User: How can a minibinder cover a site that mixes greasy helical surfaces with charged side chains and exposed backbone, when burying polar groups costs them their water? The target is a thioredoxin-like fold domain-containing protein from Sphingobacterium.

Target: MNNGSLYKVVVCAYVMLSLSVEAQLKPVPVQDITDSVQINGKPVVVLISTADCGYCYMQQKQLQNSPDILQLMTKFNYATLDAGTKENILFNKQRYRYKAQEHVHELAEYLGRDEKGRLSYPCWIVLNNKYDIIFRYQGLLAPSELNKILEKSVEIN

Starting binder: VTVPVDTPPADDDADDDARFRESLDVDADEAVELIEDRAEELDGYLVPYLKSDGTLDVFLLNSDNELMGRARFDPDGDATFELV

Co-folded model of the target and the binder:
């Protein structure tokens, strides 16, 4: 094996990995969503997660490795929300606070809790630019499923 | 909102077994061999995640980024190998 050829392969792989990291989807801070929607009129996607969540971590890796999803996501105001955050959050002109007794943030409950009162992670929420919740799903979404949901959400915004 | 969060606190733990159709209790060396062999077979890739309790989850995704399996290693050296 030629050592010069191996070194070039390693350097090329490093450069491509660096480019992939730079092309990663960067969420809008959830507290900035209201201003972003006012500026661009795009719908909102929120991925609710929590600490110590393997499926949440895997979901993020799937997004990073799905270029079609990354491009489609540019049509949305994308935010992540840690359900355990202790920060006060202003979202759609309403303040949401951490509920210390229940160990959950009010915004995560408002967006993610289903009719039976369940909340599990990861949780996907899509809102139109009027903040109507048009999709909610508790669980891991395969890239093909997420792609279909996002394409439909752009059409009905 | 009336349901306390501490009732469903573990987010990915609530649905783990529902995703996997097959589960084998193995030792850690066997779990490594099984998940690596399956990843090579599928031309897939591994996503490791170390939990705060010392449990290591290694998820297997295929070339279409779909979940195909998991090797779970507990701190005591026991493991499971699971397939979708």
């Amino acid at each position: 094996m030629n050592n010069g050829s191996l070194y070039k392969v390693v350097v090329c792989a490093y450069v491509m990995l660096s480019l992939s990291v730079e092309a990663q989807l960067k969420p809008v801070p959830v507290q900035d969503i209201t201003d972003s929607v006012q500026i661009n009129g795009k719908p909102v996607v929120v991925l609710i997660s929590t600490a110590d969540c393997g499926y949440c971590y895997m979901q993020q890796k799937q997004l990073q490795n799905s270029p079609d999803i990354l491009q489609l996501m540019t049509k949305f105001n994308y935010a992540t929300l840690d359900a355990g955050t202790k920060e006060n959050i202003l979202f759609n002109k309403q303040r949401y606070r951490y509920k210390a007794q229940e160990h959950v943030h009010e915004l995560a409950e408002y967006l993610g809790r289903d009719e039976k009162g369940r909340l599990s992670y990861p949780c996907w929420i899509v809102l139109n630019n009027k903040y109507d919740i048009i999709f909610r799903y508790q669980g891991l979404l395969a890239p093909s499923e997420l792609n279909k949901i996002l394409e439909k959400s752009v059409e009905i915004n | 909102v009336t349901v306390p969060v501490d009732t469903p606190p573990a987010d990915d733990d609530a649905d783990d077994d529902a995703r996997f159709r097959e589960s084998l209790d193995v030792d850690a060396d066997e779990a490594v061999e099984l998940i690596e062999d399956r990843a090579e077979e599928l031309d897939g890739y591994l996503v490791p995640y170390l939990k705060s309790d010392g449990t290591l989850d290694v998820f297997l995704l295929n070339s279409d980024n779909e979940l195909m399996g998991r090797a779970r290693f507990d701190p005591d050296g026991d493991a499971t190998f699971e397939l979708v």

Advisor: It has to balance nonpolar packing against the needs of those polar groups. Every structure and binding outcome here is predicted from a model of the interface, not measured.

User: The first mutant changes binder arginine 19 to tryptophan and aspartate 74 to arginine. Loop residue Arg19 rests on target Leu140, while strand residue Asp74 has no lasting contact. Is the pair expected to enhance or reduce affinity?

Advisor: It is expected to enhance it greatly, and this becomes the working design. Trp19 still meets Leu140, Arg74 has no steady partner, and the binder shifts, bringing its Phe20 onto target Tyr55. An indole may suit leucine better, but neither mutation is tested alone.

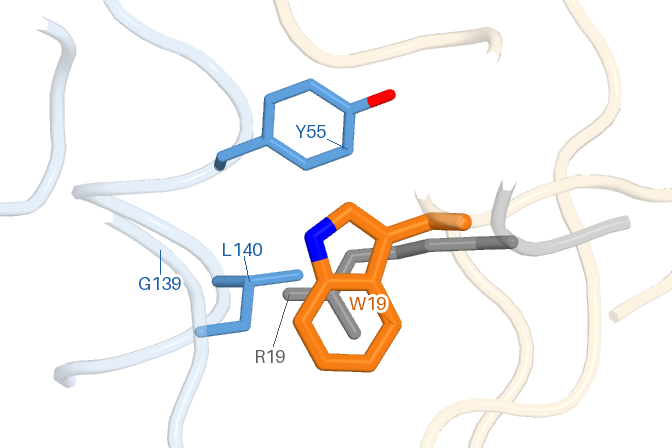
Arginine 19 to tryptophan near target Tyr55 and Leu140, with the old side chain gray, the new orange and target residues blue. Throughout, dashed lines are the polar contacts of just the one model drawn; the text counts only contacts that most of the models share.

User: Binder loop residue Leu67 touches target Met58. True or false: leucine 67 to phenylalanine weakens binding.

Advisor: False, predicted binding strengthens, and the mutation is kept. In a shifted pose, Phe67 reaches target Tyr55 as well as Met58, so the larger ring probably covers more nonpolar surface.

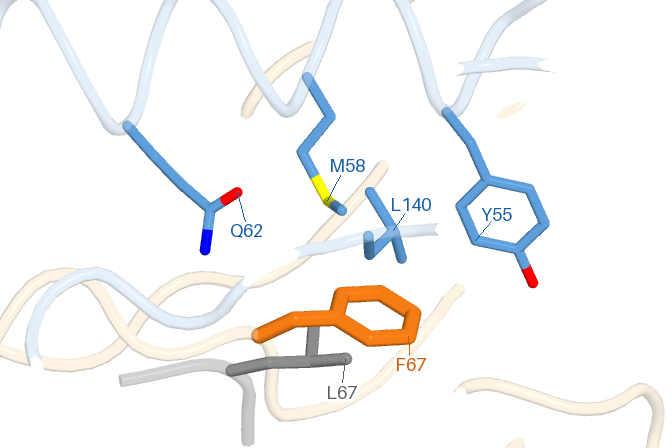
Leucine 67 to phenylalanine near target Tyr55 and Met58, with the old binder overlaid on the new pose.

User: Gain, loss or no change from phenylalanine 59 to leucine plus phenylalanine 67 to leucine? Both rings contact target Tyr55 and Met58, and strand residue Phe59 also covers target Gly54.

Advisor: A large predicted loss, so both rings stay. The mutant cannot be placed reliably. Reverting position 67 presumably costs something, and shrinking Phe59 may add to that, though its share is not isolated.

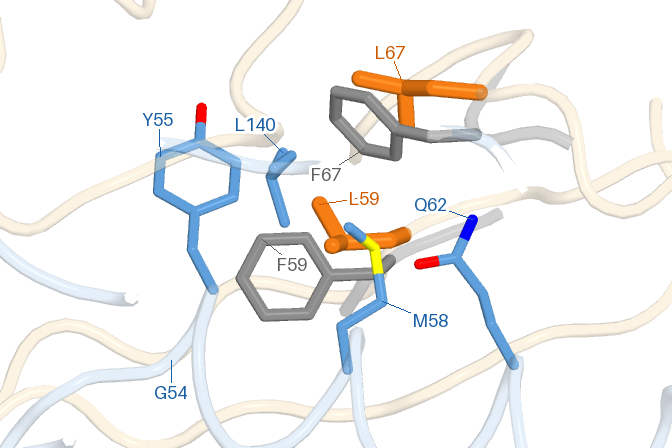
Phenylalanines 59 and 67 to leucine, overlaid on the earlier pose near target Gly54, Tyr55 and Met58.

User: On the binder's strands, Lys51 makes a salt bridge and backbone hydrogen bond to target Asp52, and Leu61 lies against target Met58 and Gln62. Should lysine 51 to proline with leucine 61 to tyrosine raise or lower affinity?

Advisor: The pair is expected to lower it sharply and is dropped. No dependable pose emerges. Proline could distort the strand or tyrosine could crowd the interface, but the two cannot be separated.

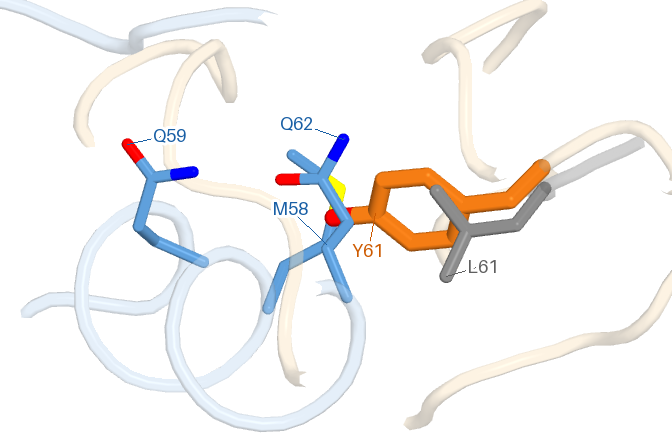
Leucine 61 to tyrosine, overlaid on the earlier pose near target Met58 and Gln62.

User: Glu36, on the binder's helix, hydrogen-bonds to target Tyr14. True or false: glutamate 36 to glutamine makes a weaker binder.

Advisor: True, it is predicted to be weaker, so Glu36 stays. The bond disappears, the pose moves, and binder Leu56 leaves target Val10. A charged carboxylate is probably the better acceptor for the tyrosine hydroxyl.

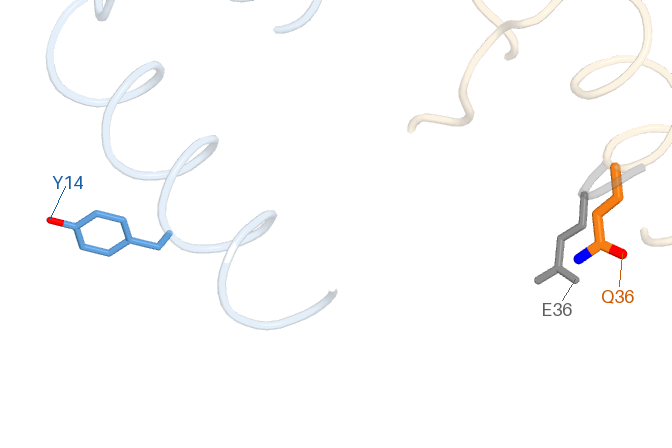
Glutamate 36 to glutamine beside target Tyr14.

User: Binder strand residue Arg70 only grazes target Tyr55. Gain, loss or no change from arginine 70 to asparagine?

Advisor: Essentially no predicted change, and the working design stands. Asn70 is just as peripheral, which may explain it, although the binder shifts and its helix loses contact with target Leu6 and Val10.

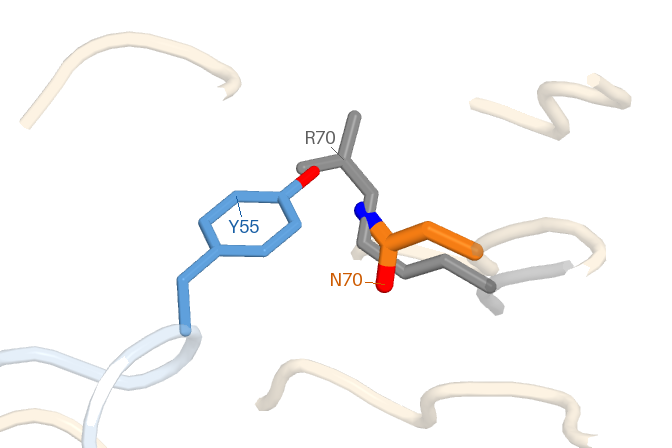
Arginine 70 to asparagine near target Tyr55.

User: Binder strand residue Val47 sits against target Tyr57 and Lys61. Is valine 47 to alanine expected to enhance or reduce affinity?

Advisor: It is expected to reduce it greatly, so Val47 stays. Ala47 keeps Lys61 but loses Tyr57, and new contacts elsewhere do not compensate. Valine's branches likely fill space against the ring that a methyl cannot.

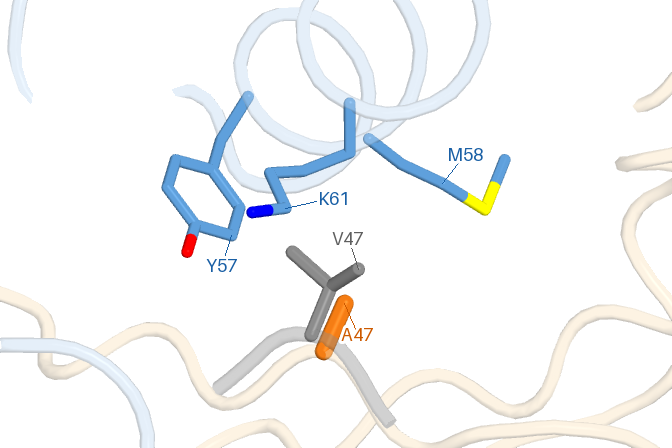
Valine 47 to alanine near target Tyr57 and Lys61.

User: Its neighbor Leu46 touches target Tyr14. True or false: leucine 46 to isoleucine weakens binding.

Advisor: False; modeled binding barely shifts, and Leu46 remains. Ile46 also meets Tyr14, suggesting that either branching pattern fits.

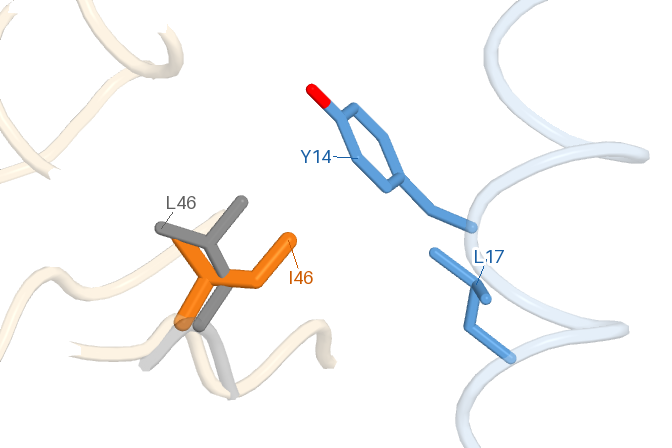
Leucine 46 to isoleucine near target Tyr14 and Leu17.

User: Gain, loss or no change from lysine 51 to arginine, given the lysine's bonds to target Asp52?

Advisor: No appreciable change is predicted, so lysine stays. Arg51 only brushes Asp52, but binder Tyr49 gains a hydrogen bond to that residue, possibly compensating.

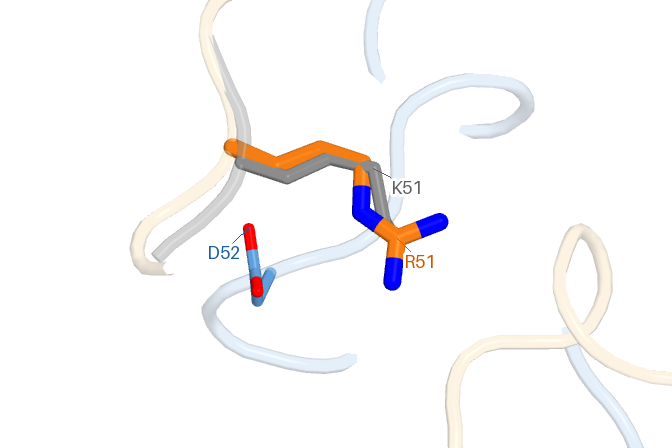
Lysine 51 to arginine beside target Asp52.

User: On the same strand, Tyr49 covers target Asp52, Cys53, Gly54 and Tyr57, hydrogen-bonding to the backbone of the first two. Should tyrosine 49 to phenylalanine raise or lower affinity?

Advisor: It is expected to raise it, and Phe49 joins the working design. The ring keeps the same packing without those hydrogen bonds. Perhaps they do not repay the cost of stripping water from the hydroxyl.

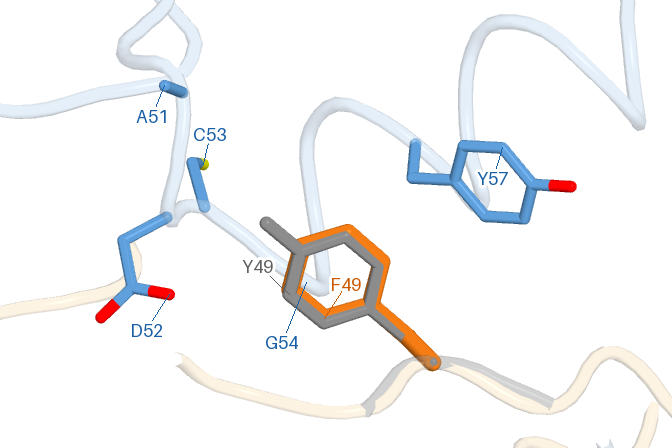
Tyrosine 49 to phenylalanine among target Asp52, Cys53, Gly54 and Tyr57.

User: Binder helix residue Val32 contacts target Val10. True or false: valine 32 to leucine weakens binding.

Advisor: False; computed binding hardly moves, and Val32 is retained. Leu32 finds no stable partner, so the original contact seems dispensable.

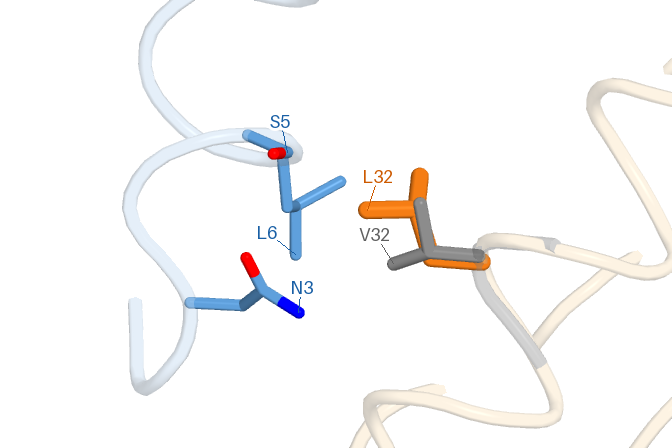
Valine 32 to leucine near target Asn3, Ser5 and Leu6, with the old binder overlaid on the new pose.

User: On the binder's strands, Phe73 touches target Val10 and Tyr14, while Thr80 has no regular contact. Gain, loss or no change from phenylalanine 73 to isoleucine plus threonine 80 to valine?

Advisor: No real change is predicted, and neither is kept. Neither new residue engages the target, and the shifted binder loses helix contacts with target Leu6 and Val10. That patch may contribute little.

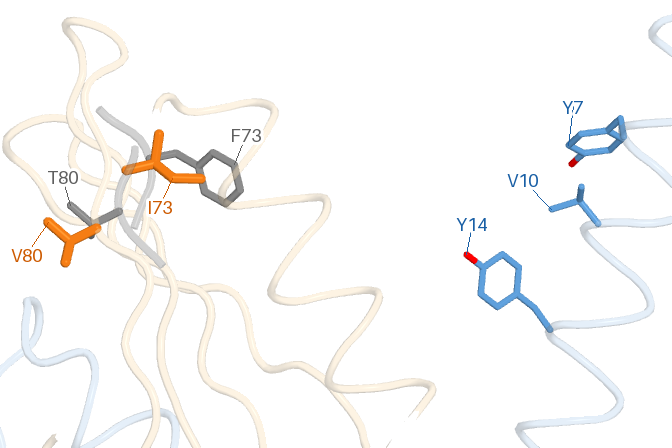
Phenylalanine 73 to isoleucine and threonine 80 to valine, with target Tyr7, Val10 and Tyr14.

User: Also on strands, binder Gly54 hydrogen-bonds through its backbone to target Tyr7, and Gly77 skims target Asn3, Gly4 and Tyr7. Is glycine 54 to asparagine with glycine 77 to lysine expected to enhance or reduce affinity?

Advisor: It is expected to do neither, so the glycines stay. The pose shifts and Lys77 just grazes Asn3. The Tyr7 bond survives, plausibly because it needs no binder side chain.

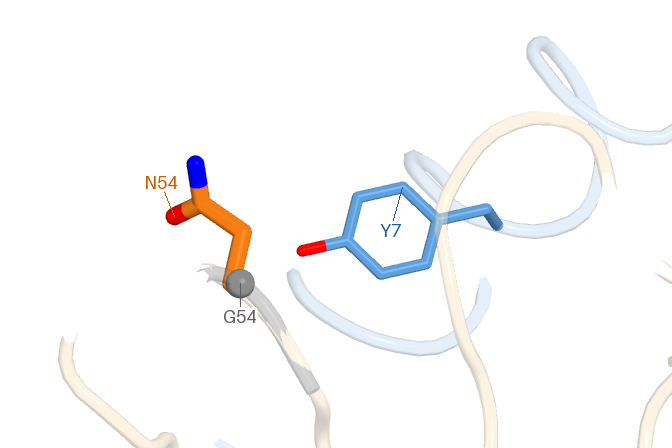
Glycine 54 to asparagine beside target Tyr7.

User: With Phe49 in place, binder Lys51 bonds only to the backbone of target Asp52. True or false: lysine 51 to arginine now weakens binding.

Advisor: False; predicted binding again holds about level, and lysine stays. Arg51 scarcely reaches Asp52, suggesting this bond is not essential.

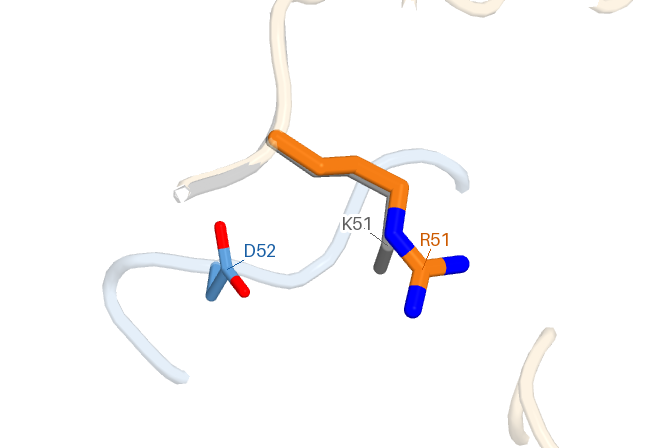
Lysine 51 to arginine in the Phe49 design, beside target Asp52.

User: Binder strand residue Leu50 rests on target Val11. Gain, loss or no change from leucine 50 to glutamate?

Advisor: No clear change is predicted, and Leu50 remains. Glu50 loses the contact and the binder's helix slips off target Leu6 and Val10. Binder Phe67 gains target Leu140, which might offset this.

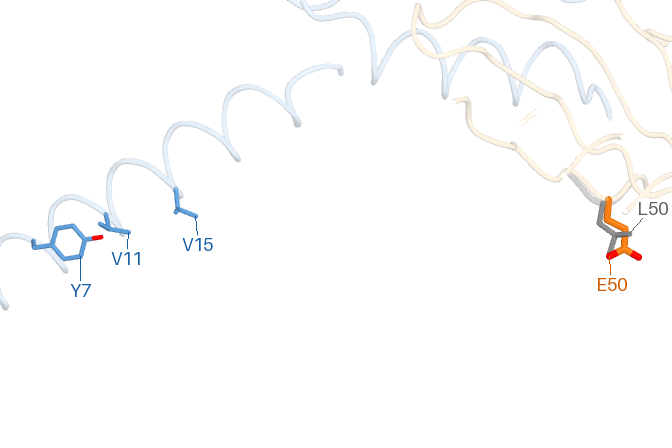
Leucine 50 to glutamate near target Tyr7, Val11 and Val15.

User: Binder Leu61 still meets target Met58 and Gln62. Should leucine 61 to valine raise or lower affinity?

Advisor: Neither is expected, so the working design stands. Val61 keeps only Met58, while binder Val47 gains target Met58 and binder Asn65 gains target Pro143, perhaps balancing the loss.

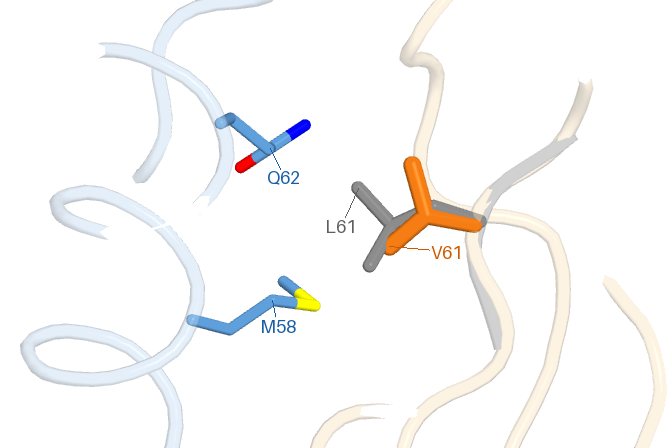
Leucine 61 to valine near target Met58 and Gln62.

User: Which design comes out best overall?

Advisor: The one combining arginine 19 to tryptophan, aspartate 74 to arginine, leucine 67 to phenylalanine and tyrosine 49 to phenylalanine. It is predicted to bind far better than the start, with a confidently modeled interface.

Final binder: VTVPVDTPPADDDADDDAWFRESLDVDADEAVELIEDRAEELDGYLVPFLKSDGTLDVFLLNSDNEFMGRARFRPDGDATFELV

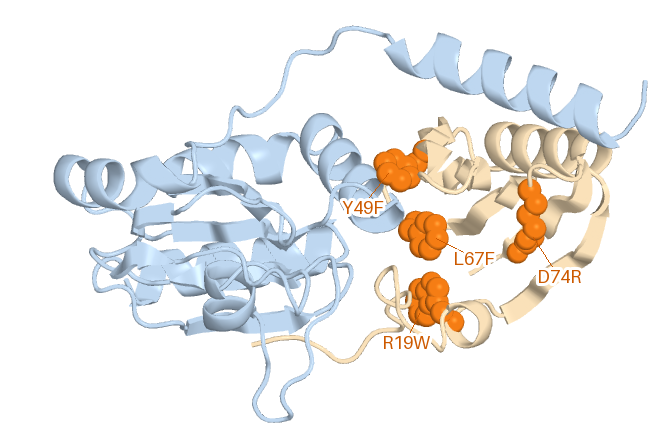
The final complex, with the target pale blue, the binder pale orange and side chains that differ from the start as orange spheres.

User: What does this target want from a binder?

Advisor: The predictions favor nonpolar cover around target Gly54, Tyr55, Tyr57 and Met58. On the binder, that means phenylalanine at 49 and 67, probably also at 59, and valine's bulk at 47. They also favor a carboxylate at 36 facing target Tyr14, and Trp19 with Arg74 as a pair. Binder positions 46 and 61 accept similar aliphatic residues, and contacts with target Leu6, Val10 and Val11 appear less important.

The predictions argue against trimming Val47, neutralizing Glu36, restoring the hydroxyl at 49, replacing the rings at 59 and 67 with leucine, or combining Pro51 with Tyr61.